Reshaping a minibinder against a NUDIX hydrolase

The starting design is a helical minibinder that rests its second and fourth helices against a NUDIX hydrolase from Gammaproteobacteria. Helix 2 lies mainly along the helices and loop at the end of the target's chain, while helix 4 reaches both that region and a neighbouring strand. All structures and binding outcomes here are computational estimates, and none has been measured.

Target: MKAIRAKSVCLFRNQGKVLLAECFDPAKNEKYLSPVGGGIEFGERSADAAVREVKEELNAEVHNLKLLDIDENLFFYNGRECHEIVFIYEADFKDESFYQKGMISGAESNGDQFEARWYEVERLTCSGVSVYPGGVLAVL

Starting design: QVRLSPAEERLARAMRPYVSDRNEPSQQRALKAAIAARRSGEVSAAGLRRVIDRLGDEMRGNPDLRRQLERVAQ

Folding the sequences together gives this model.
Amino acid sequence: MKAIRAKSVCLFRNQGKVLLAECFDPAKNEKYLSPVGGGIEFGERSADAAVREVKEELNAEVHNLKLLDIDENLFFYNGRECHEIVFIYEADFKDESFYQKGMISGAESNGDQFEARWYEVERLTCSGVSVYPGGVLAVL
Amino acid sequence: QVRLSPAEERLARAMRPYVSDRNEPSQQRALKAAIAARRSGEVSAAGLRRVIDRLGDEMRGNPDLRRQLERVAQ
């Protein structure tokens, strides 16, 4: 049975830059960039999921959460139709040292490690690198 | 059909190859072209709306892209 999946992602902005994780989609053989975030659990509000995912993945506390948009994505992944509703938040790190780092190491719940970096928003729109979910570029 | 400025016509041409295809890399190319035109001031918010409308039939199968483009035009 097909299911709709709900996700929350969190954008951090600093001086025209945005924090994005470097990712690879092996099914598409494609590098891409994505904000930190993940699935909303049953009974969890989307804002709480954004906070939880950032804590789990970056070991970071956040505040000043603001919902920017709710995006709907229909796509194929591994031959399956996928339907996602993505809550796109922005927030600030409580620990300002995160803004001084060129790279922030993170780990997904499955143990996969990733690196997040500050990207100039202007350069993202001129580059060939994809940013997922698709609605992220539209709110920057 | 609504008249487009020369800049709006150029944007429509740049986007057209990518708007009917429901693969995310093509969607990103169309979206980035629209964002770049807006950030440079080459196309106004209303101008981008006109381009979206011009390409409306071609985007019929790709409502996610249309919504994202409309967000850019806000």

Each trial alters the incumbent, the best design so far, and is compared with it. Changes always refer to binder residues.

What does E24L do on helix 2?

Result: The change is predicted to be tolerated, and the incumbent stays. Glutamate forms a salt bridge with target K28 and lies against target F75 and Y132. Leucine gives up the bridge but keeps the aromatic neighbours, which suggests that the charge is dispensable when a nonpolar side chain covers those rings.

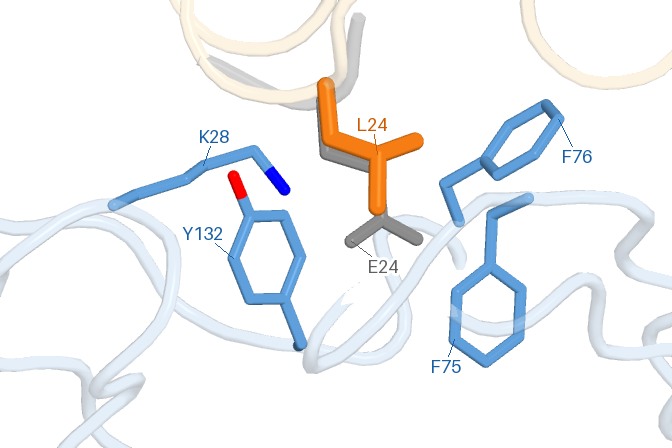
E24L beside target K28, F75 and Y132, with the old side chain in gray, the new one in orange and target residues in blue. Here and below, any dashes link polar atoms that lie close in one sampled model; the text follows the consensus of the predictions, so the two can differ.

How does P25M/I35V fare, on the same helix?

Result: Predicted binding is about level, so neither change is kept. Position 25 only grazes the target as either proline or methionine. The smaller valine at 35 holds on to target T125 but no longer reaches L137. Elsewhere, binder R39 gains target V121 and binder Q68 loses G134, so gains and losses may cancel.

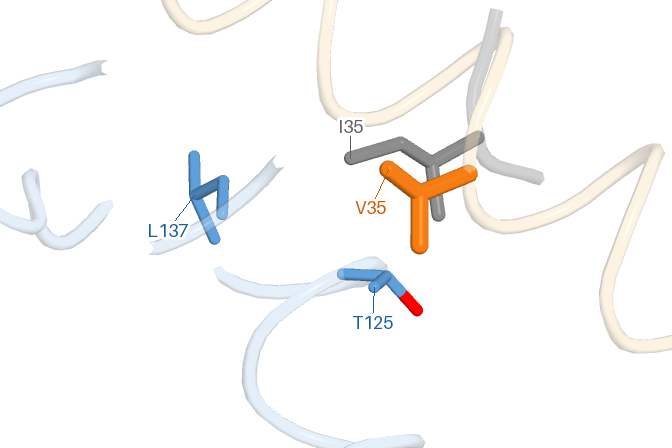
I35V with target T125 and L137.

What happens with R39H, further along helix 2?

Result: The model finds it about as likely to bind, and arginine stays. Histidine drops the hydrogen bond to the backbone of target L140 and settles against target E122. That bond appears not to be essential.

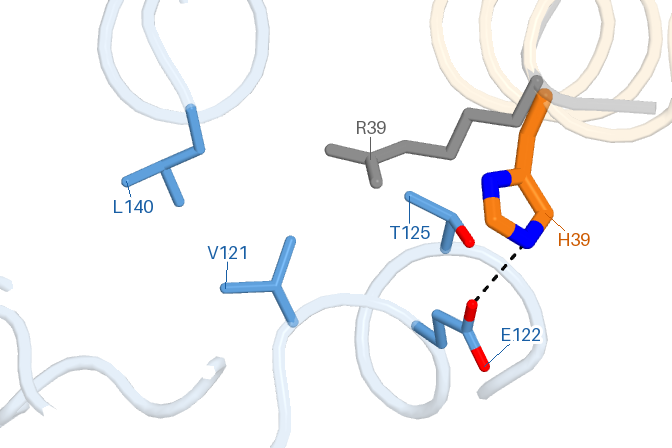
R39H among target V121, E122 and L140.

What does Q28R do in the middle of helix 2?

Result: The variant is predicted to bind more weakly and is set aside. Glutamine fits against target S130 and V131 and hydrogen-bonds to the V131 backbone. With arginine, the model cannot place the binder reliably. A long, charged side chain may be too much for a spot so close to the target's loop.

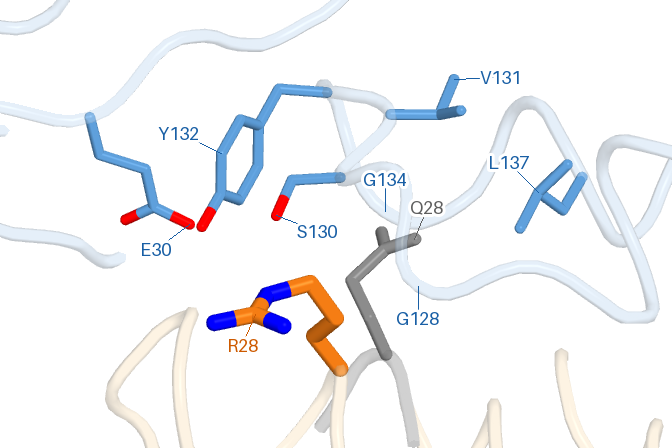
Q28R near target S130, V131 and Y132.

How does R39E compare with the incumbent?

Result: It is a poorer predicted binder, and no dependable pose emerges. Glutamate cannot donate arginine's hydrogen bond to target L140, but histidine managed without it. A likelier cause is the negative charge, which could be repelled by nearby target E122.

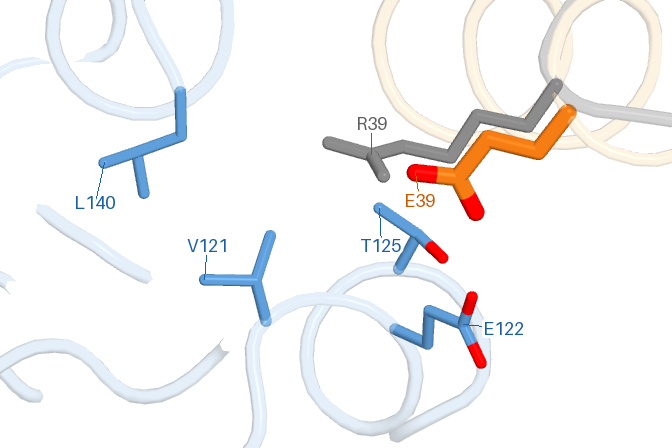
R39E with target V121, E122 and L140.

On helix 4, what comes of Q68S?

Result: By the model, this design is less likely to bind, and glutamine stays. It lies over target G134 and G135, where the absence of side chains lets a partner approach the backbone. Serine is probably too short to cover that surface, though its binding mode is too uncertain to tell.

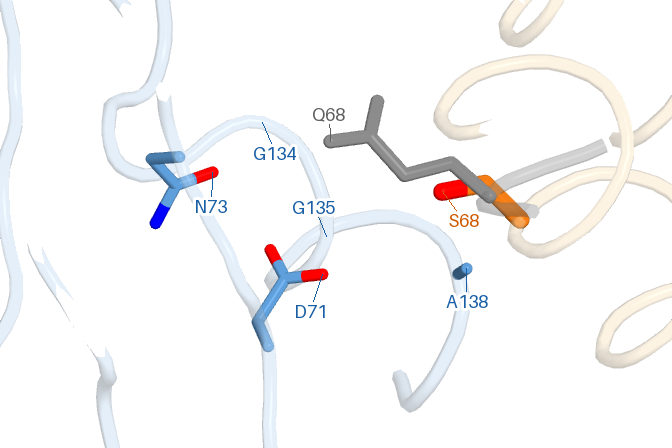
Q68S near target N73, G134 and G135.

Back on helix 2, what is the effect of K32E?

Result: The change is predicted to be damaging and is dropped. Lysine rests its hydrocarbon stem on target T125 and L137 and hydrogen-bonds to the backbone of S127 and V129. Backbone carbonyls welcome a positive donor, so an acid plausibly repels what lysine attracts. The model finds no trustworthy placement for the variant.

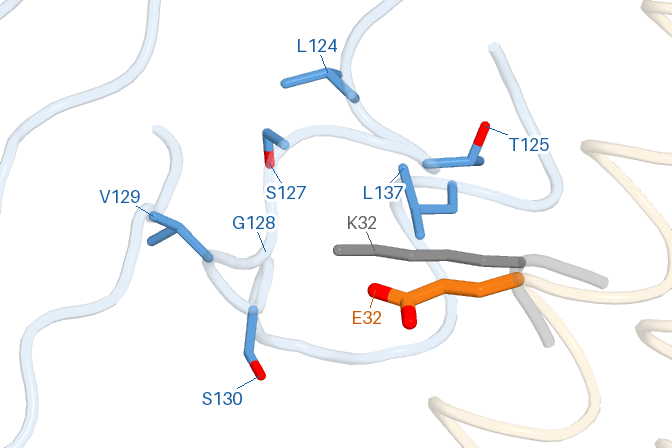
K32E with target T125, S127, V129 and L137.

What does Q68R do on helix 4?

Result: The variant is predicted to bind more tightly and becomes the incumbent. Arginine still covers target G134 and G135, and it extends to the strand, making a salt bridge with target D71 and hydrogen bonds to N73 and the E72 backbone. Its reach and charge seem to let it join both surfaces. Meanwhile, binder Q28 gains target L137, and binder R39 loses its bond to L140.

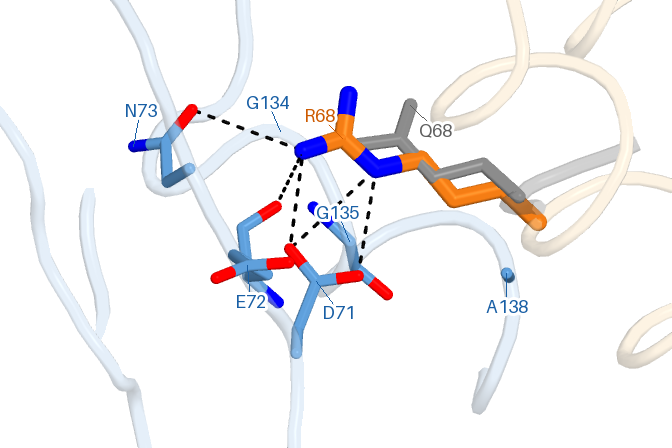
Q68R with target D71, E72, N73, G134 and G135.

With R68 carried forward, how does K32L fare?

Result: Weaker binding is predicted, so lysine remains. Leucine preserves the packing on target T125 and L137 but cannot hydrogen-bond to the S127 and V129 backbone. Binder R71 also loses a salt bridge with target D69. Taken with K32E, this suggests that lysine's positive tip matters and its stem alone is insufficient.

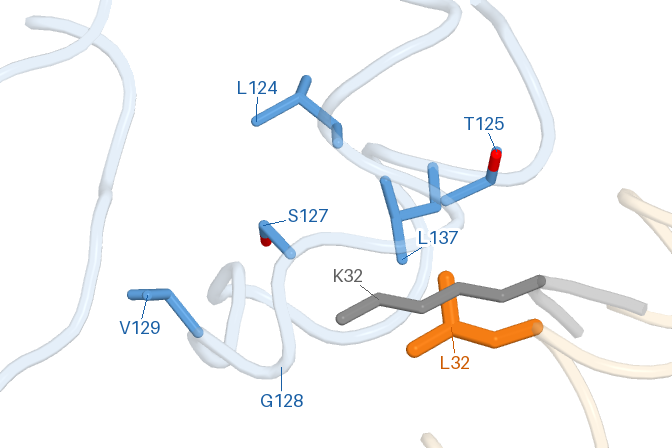
K32L beside target T125, S127, V129 and L137.

What follows from Q28F on helix 2?

Result: This is a much poorer predicted binder, and it is discarded. Glutamine sits against target S130 and L137 while bonding to the V131 backbone. Phenylalanine cannot make that bond, and the complex no longer takes a well-defined shape in the model. As with arginine, bulk may be the trouble.

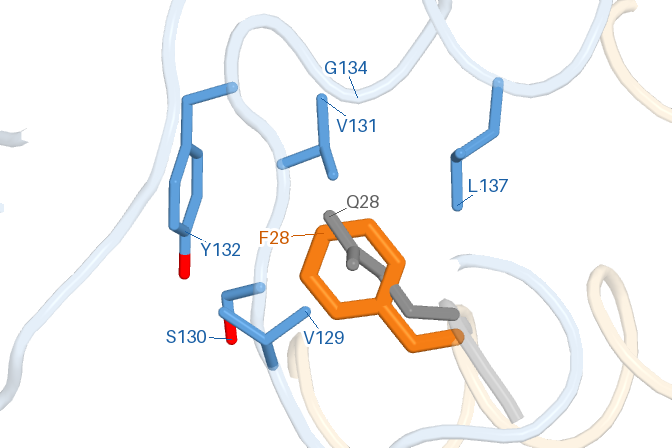
Q28F near target S130, V131 and L137.

How does I35L, on the same helix, turn out?

Result: The design is predicted to bind far more tightly and takes over as incumbent. Isoleucine touches target T125 and L137, whereas leucine touches T125 and L140. Around it, binder L31 now meets target L137, binder A36 meets T125, and binder R39 regains its bond to the L140 backbone. The isomers differ only in branching, so leucine's shape probably seats the whole helix better on this largely hydrophobic patch.

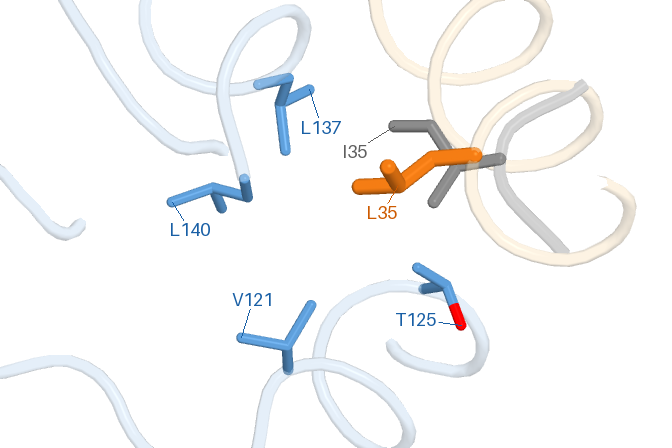
I35L among target T125, L137 and L140.

What does R67W/R71D do to helix 4?

Result: The pair is predicted to be severely damaging, and both arginines stay. Binder R67 forms salt bridges with target D69 and D71 and bonds to the I70 backbone. Binder R71 pairs with target D69, bonds to the backbone of target L68 and lies on A138 and V139. The variant has no reliable pose. Removing positive charge and adding an acid opposite an acidic strand is a plausible cause, but the blame cannot be divided between the changes.

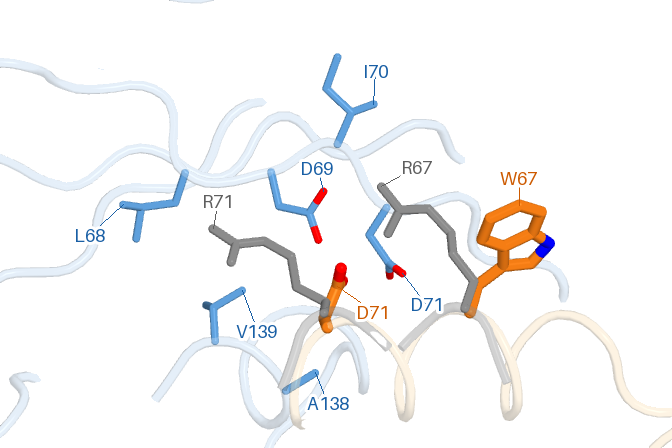
R67W/R71D with target L68, D69, I70 and D71.

What about K32L/R68M, with a change on each binding helix?

Result: The model rates it far less likely to bind, and it is not kept. Neither replacement can supply the old polar links, from binder K32 to the target's loop backbone or from binder R68 to target D71, E72 and N73. Its placement is left unresolved. K32L was already unfavourable alone, so methionine's share is unclear.

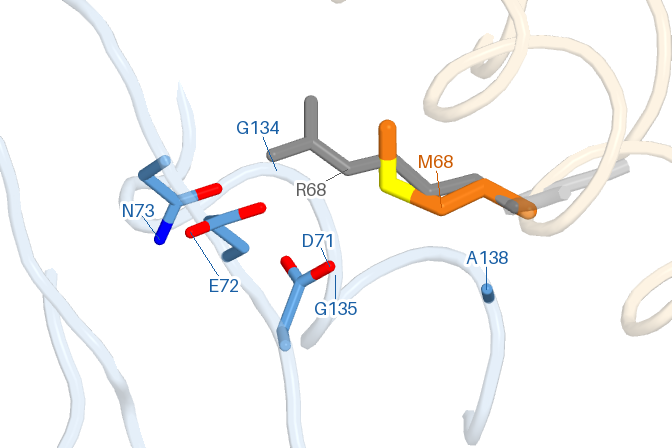
R68M near target D71, E72 and N73.

Where does Q28N/D64S lead?

Result: It gives a better predicted binder, and both changes enter the incumbent. On helix 2, asparagine keeps the bond to the target's V131 backbone and the contact with S130 and L137, though it no longer packs against V131. On helix 4, position 64 only brushes target E72 and L74, before and after. Binder E24, L31 and K32 gain target F75, G134 and L124 respectively, while binder R67 releases target I70 and D71. A shorter amide may let helix 2 sit closer, or removing an acid near target E72 may help; neither is tested alone.

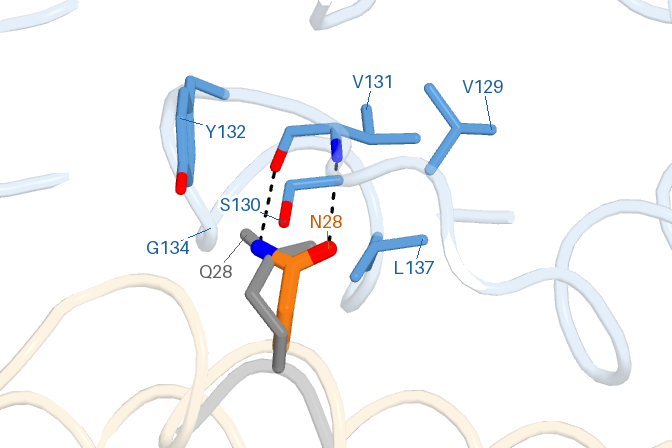
Q28N with target S130, V131 and L137.

What does R39H/V43I do, on helix 2 and the following loop?

Result: The pair is predicted to be tolerated without benefit, leaving the incumbent in place. Histidine keeps the bond to the target's L140 backbone this time but loses V121, and binder K32 slips off target L124. Position 43 makes no lasting contact as either residue.

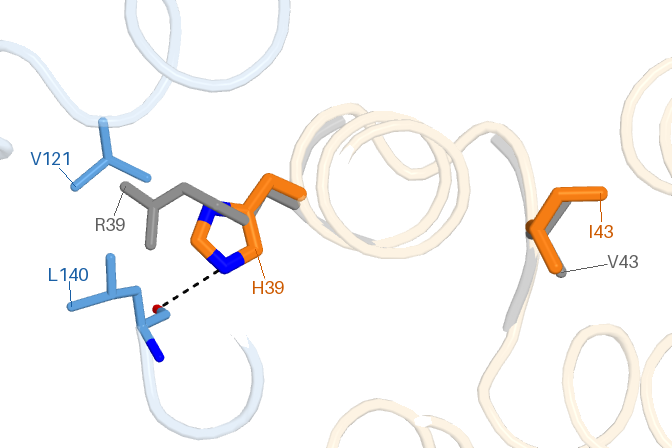
R39H/V43I with target V121 and L140.

How does N28Q/R68Q fare, restoring both starting glutamines?

Result: Much weaker binding is predicted, and the incumbent holds. Binder Q28 still bonds to the target's V131 backbone but trades L137 for packing on V131. Binder Q68 makes a hydrogen bond to target D71 in place of the salt bridge and loses N73 and G134. Binder L31 loses target G134 and L137, and new contacts from binder R22 to target F76 and E81 do not compensate. The outcome agrees with the earlier gain from Q68R, though both changes may contribute.

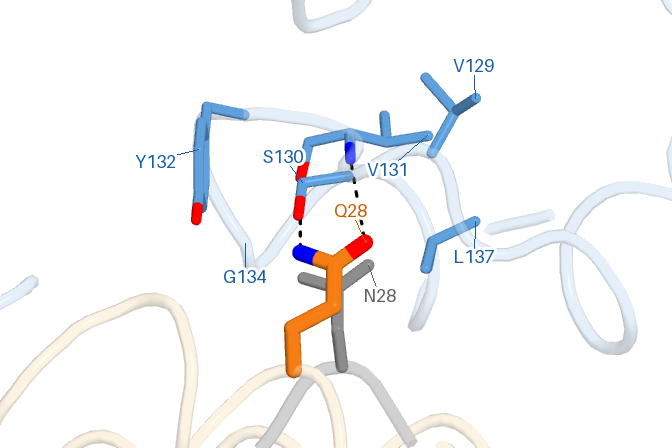
N28Q beside target S130, V131 and L137.

What is the effect of M15I/D57G, on helices 1 and 3?

Result: The variant is less likely to bind, by the model, and is dropped. Neither position touches the target consistently, yet binder K32 loses target L124 and binder L35 loses L137. Direct contacts do not explain this. Glycine and β-branched isoleucine are less suited to helices than methionine, so the scaffold may be disturbed.

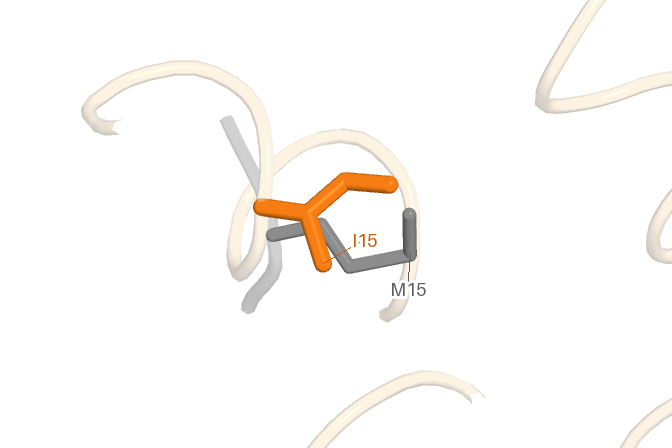
M15I, with no target residue near enough to be drawn.

What does R68I do on helix 4?

Result: It is predicted to bind far more weakly, so arginine stays. Isoleucine still covers target G134 and G135 but forfeits the salt bridge with D71 and the bond to N73. Binder N28, K32 and L35 also shed some packing, while binder R22 again finds target F76 and E81. Covering the glycines seems insufficient without a charged tip that reaches the strand.

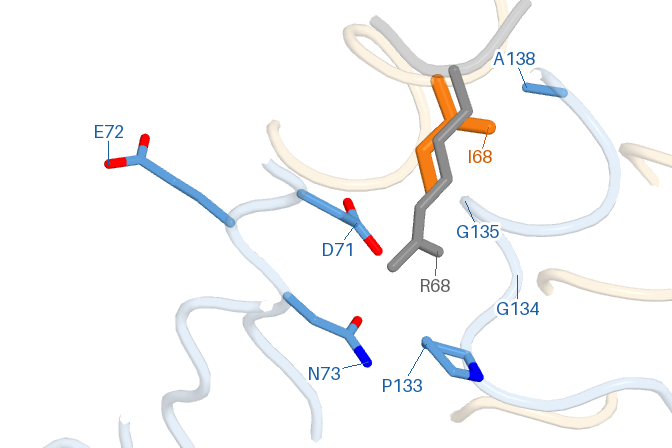
R68I with target D71, N73, G134 and G135.

How does N28D/K32L turn out on helix 2?

Result: The model predicts heavy damage and offers no credible pose, so the incumbent stands. Aspartate matches asparagine in size but lacks its donor group, which may cost the bond to the target's V131 backbone. Leucine cannot replace lysine's bonds to target S127 and V129. Since K32L is harmful by itself, aspartate's part remains uncertain.

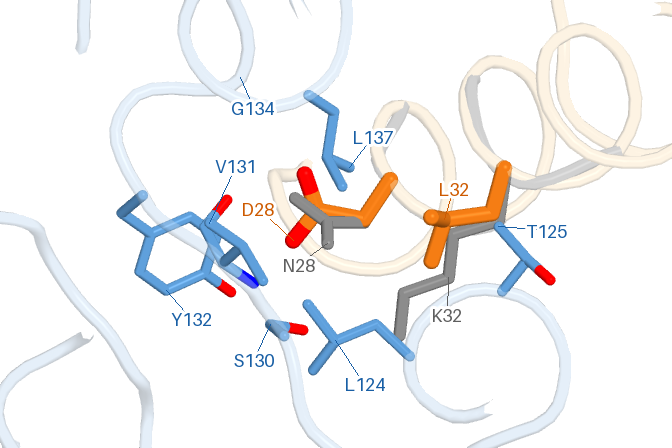
N28D/K32L laid onto the earlier design's pose, with target T125, S130, V131 and L137.

The best design overall carries Q28N/I35L/D64S/Q68R. It is a far better predicted binder than the start, and its interface is modelled with confidence.

Final design: QVRLSPAEERLARAMRPYVSDRNEPSQNRALKAALAARRSGEVSAAGLRRVIDRLGDEMRGNPSLRRRLERVAQ

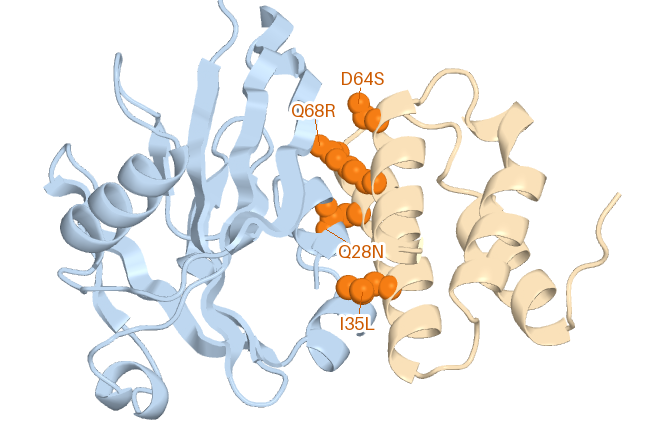
The whole final complex, with the target in pale blue, the binder in pale orange and side chains that differ from the start as orange spheres.

So what does this target want from a binder? On helix 2, the predictions favor leucine at 35, flanked by L31 and A36, against the patch formed by target T125, L137 and L140. They also favor side chains that bond to the target's loop backbone: lysine at 32 for S127 and V129, and a compact amide at 28 for V131. Asparagine is the best design's choice there, though its gain came together with D64S.

On helix 4, the predictions favor positive charge facing the acidic strand. Arginine at 68 spans from the target's glycines to target D71 and N73, while binder R67 and R71, tested only together, pair with target D69. The margins are more forgiving, accepting leucine at 24 and histidine at 39.

The predictions argue against bulky residues at 28, acids at 32 or 39, a purely hydrophobic residue at 32 or 68, and a short one at 68. They also counsel care with the supporting helices, where changes can weaken predicted binding without touching the target.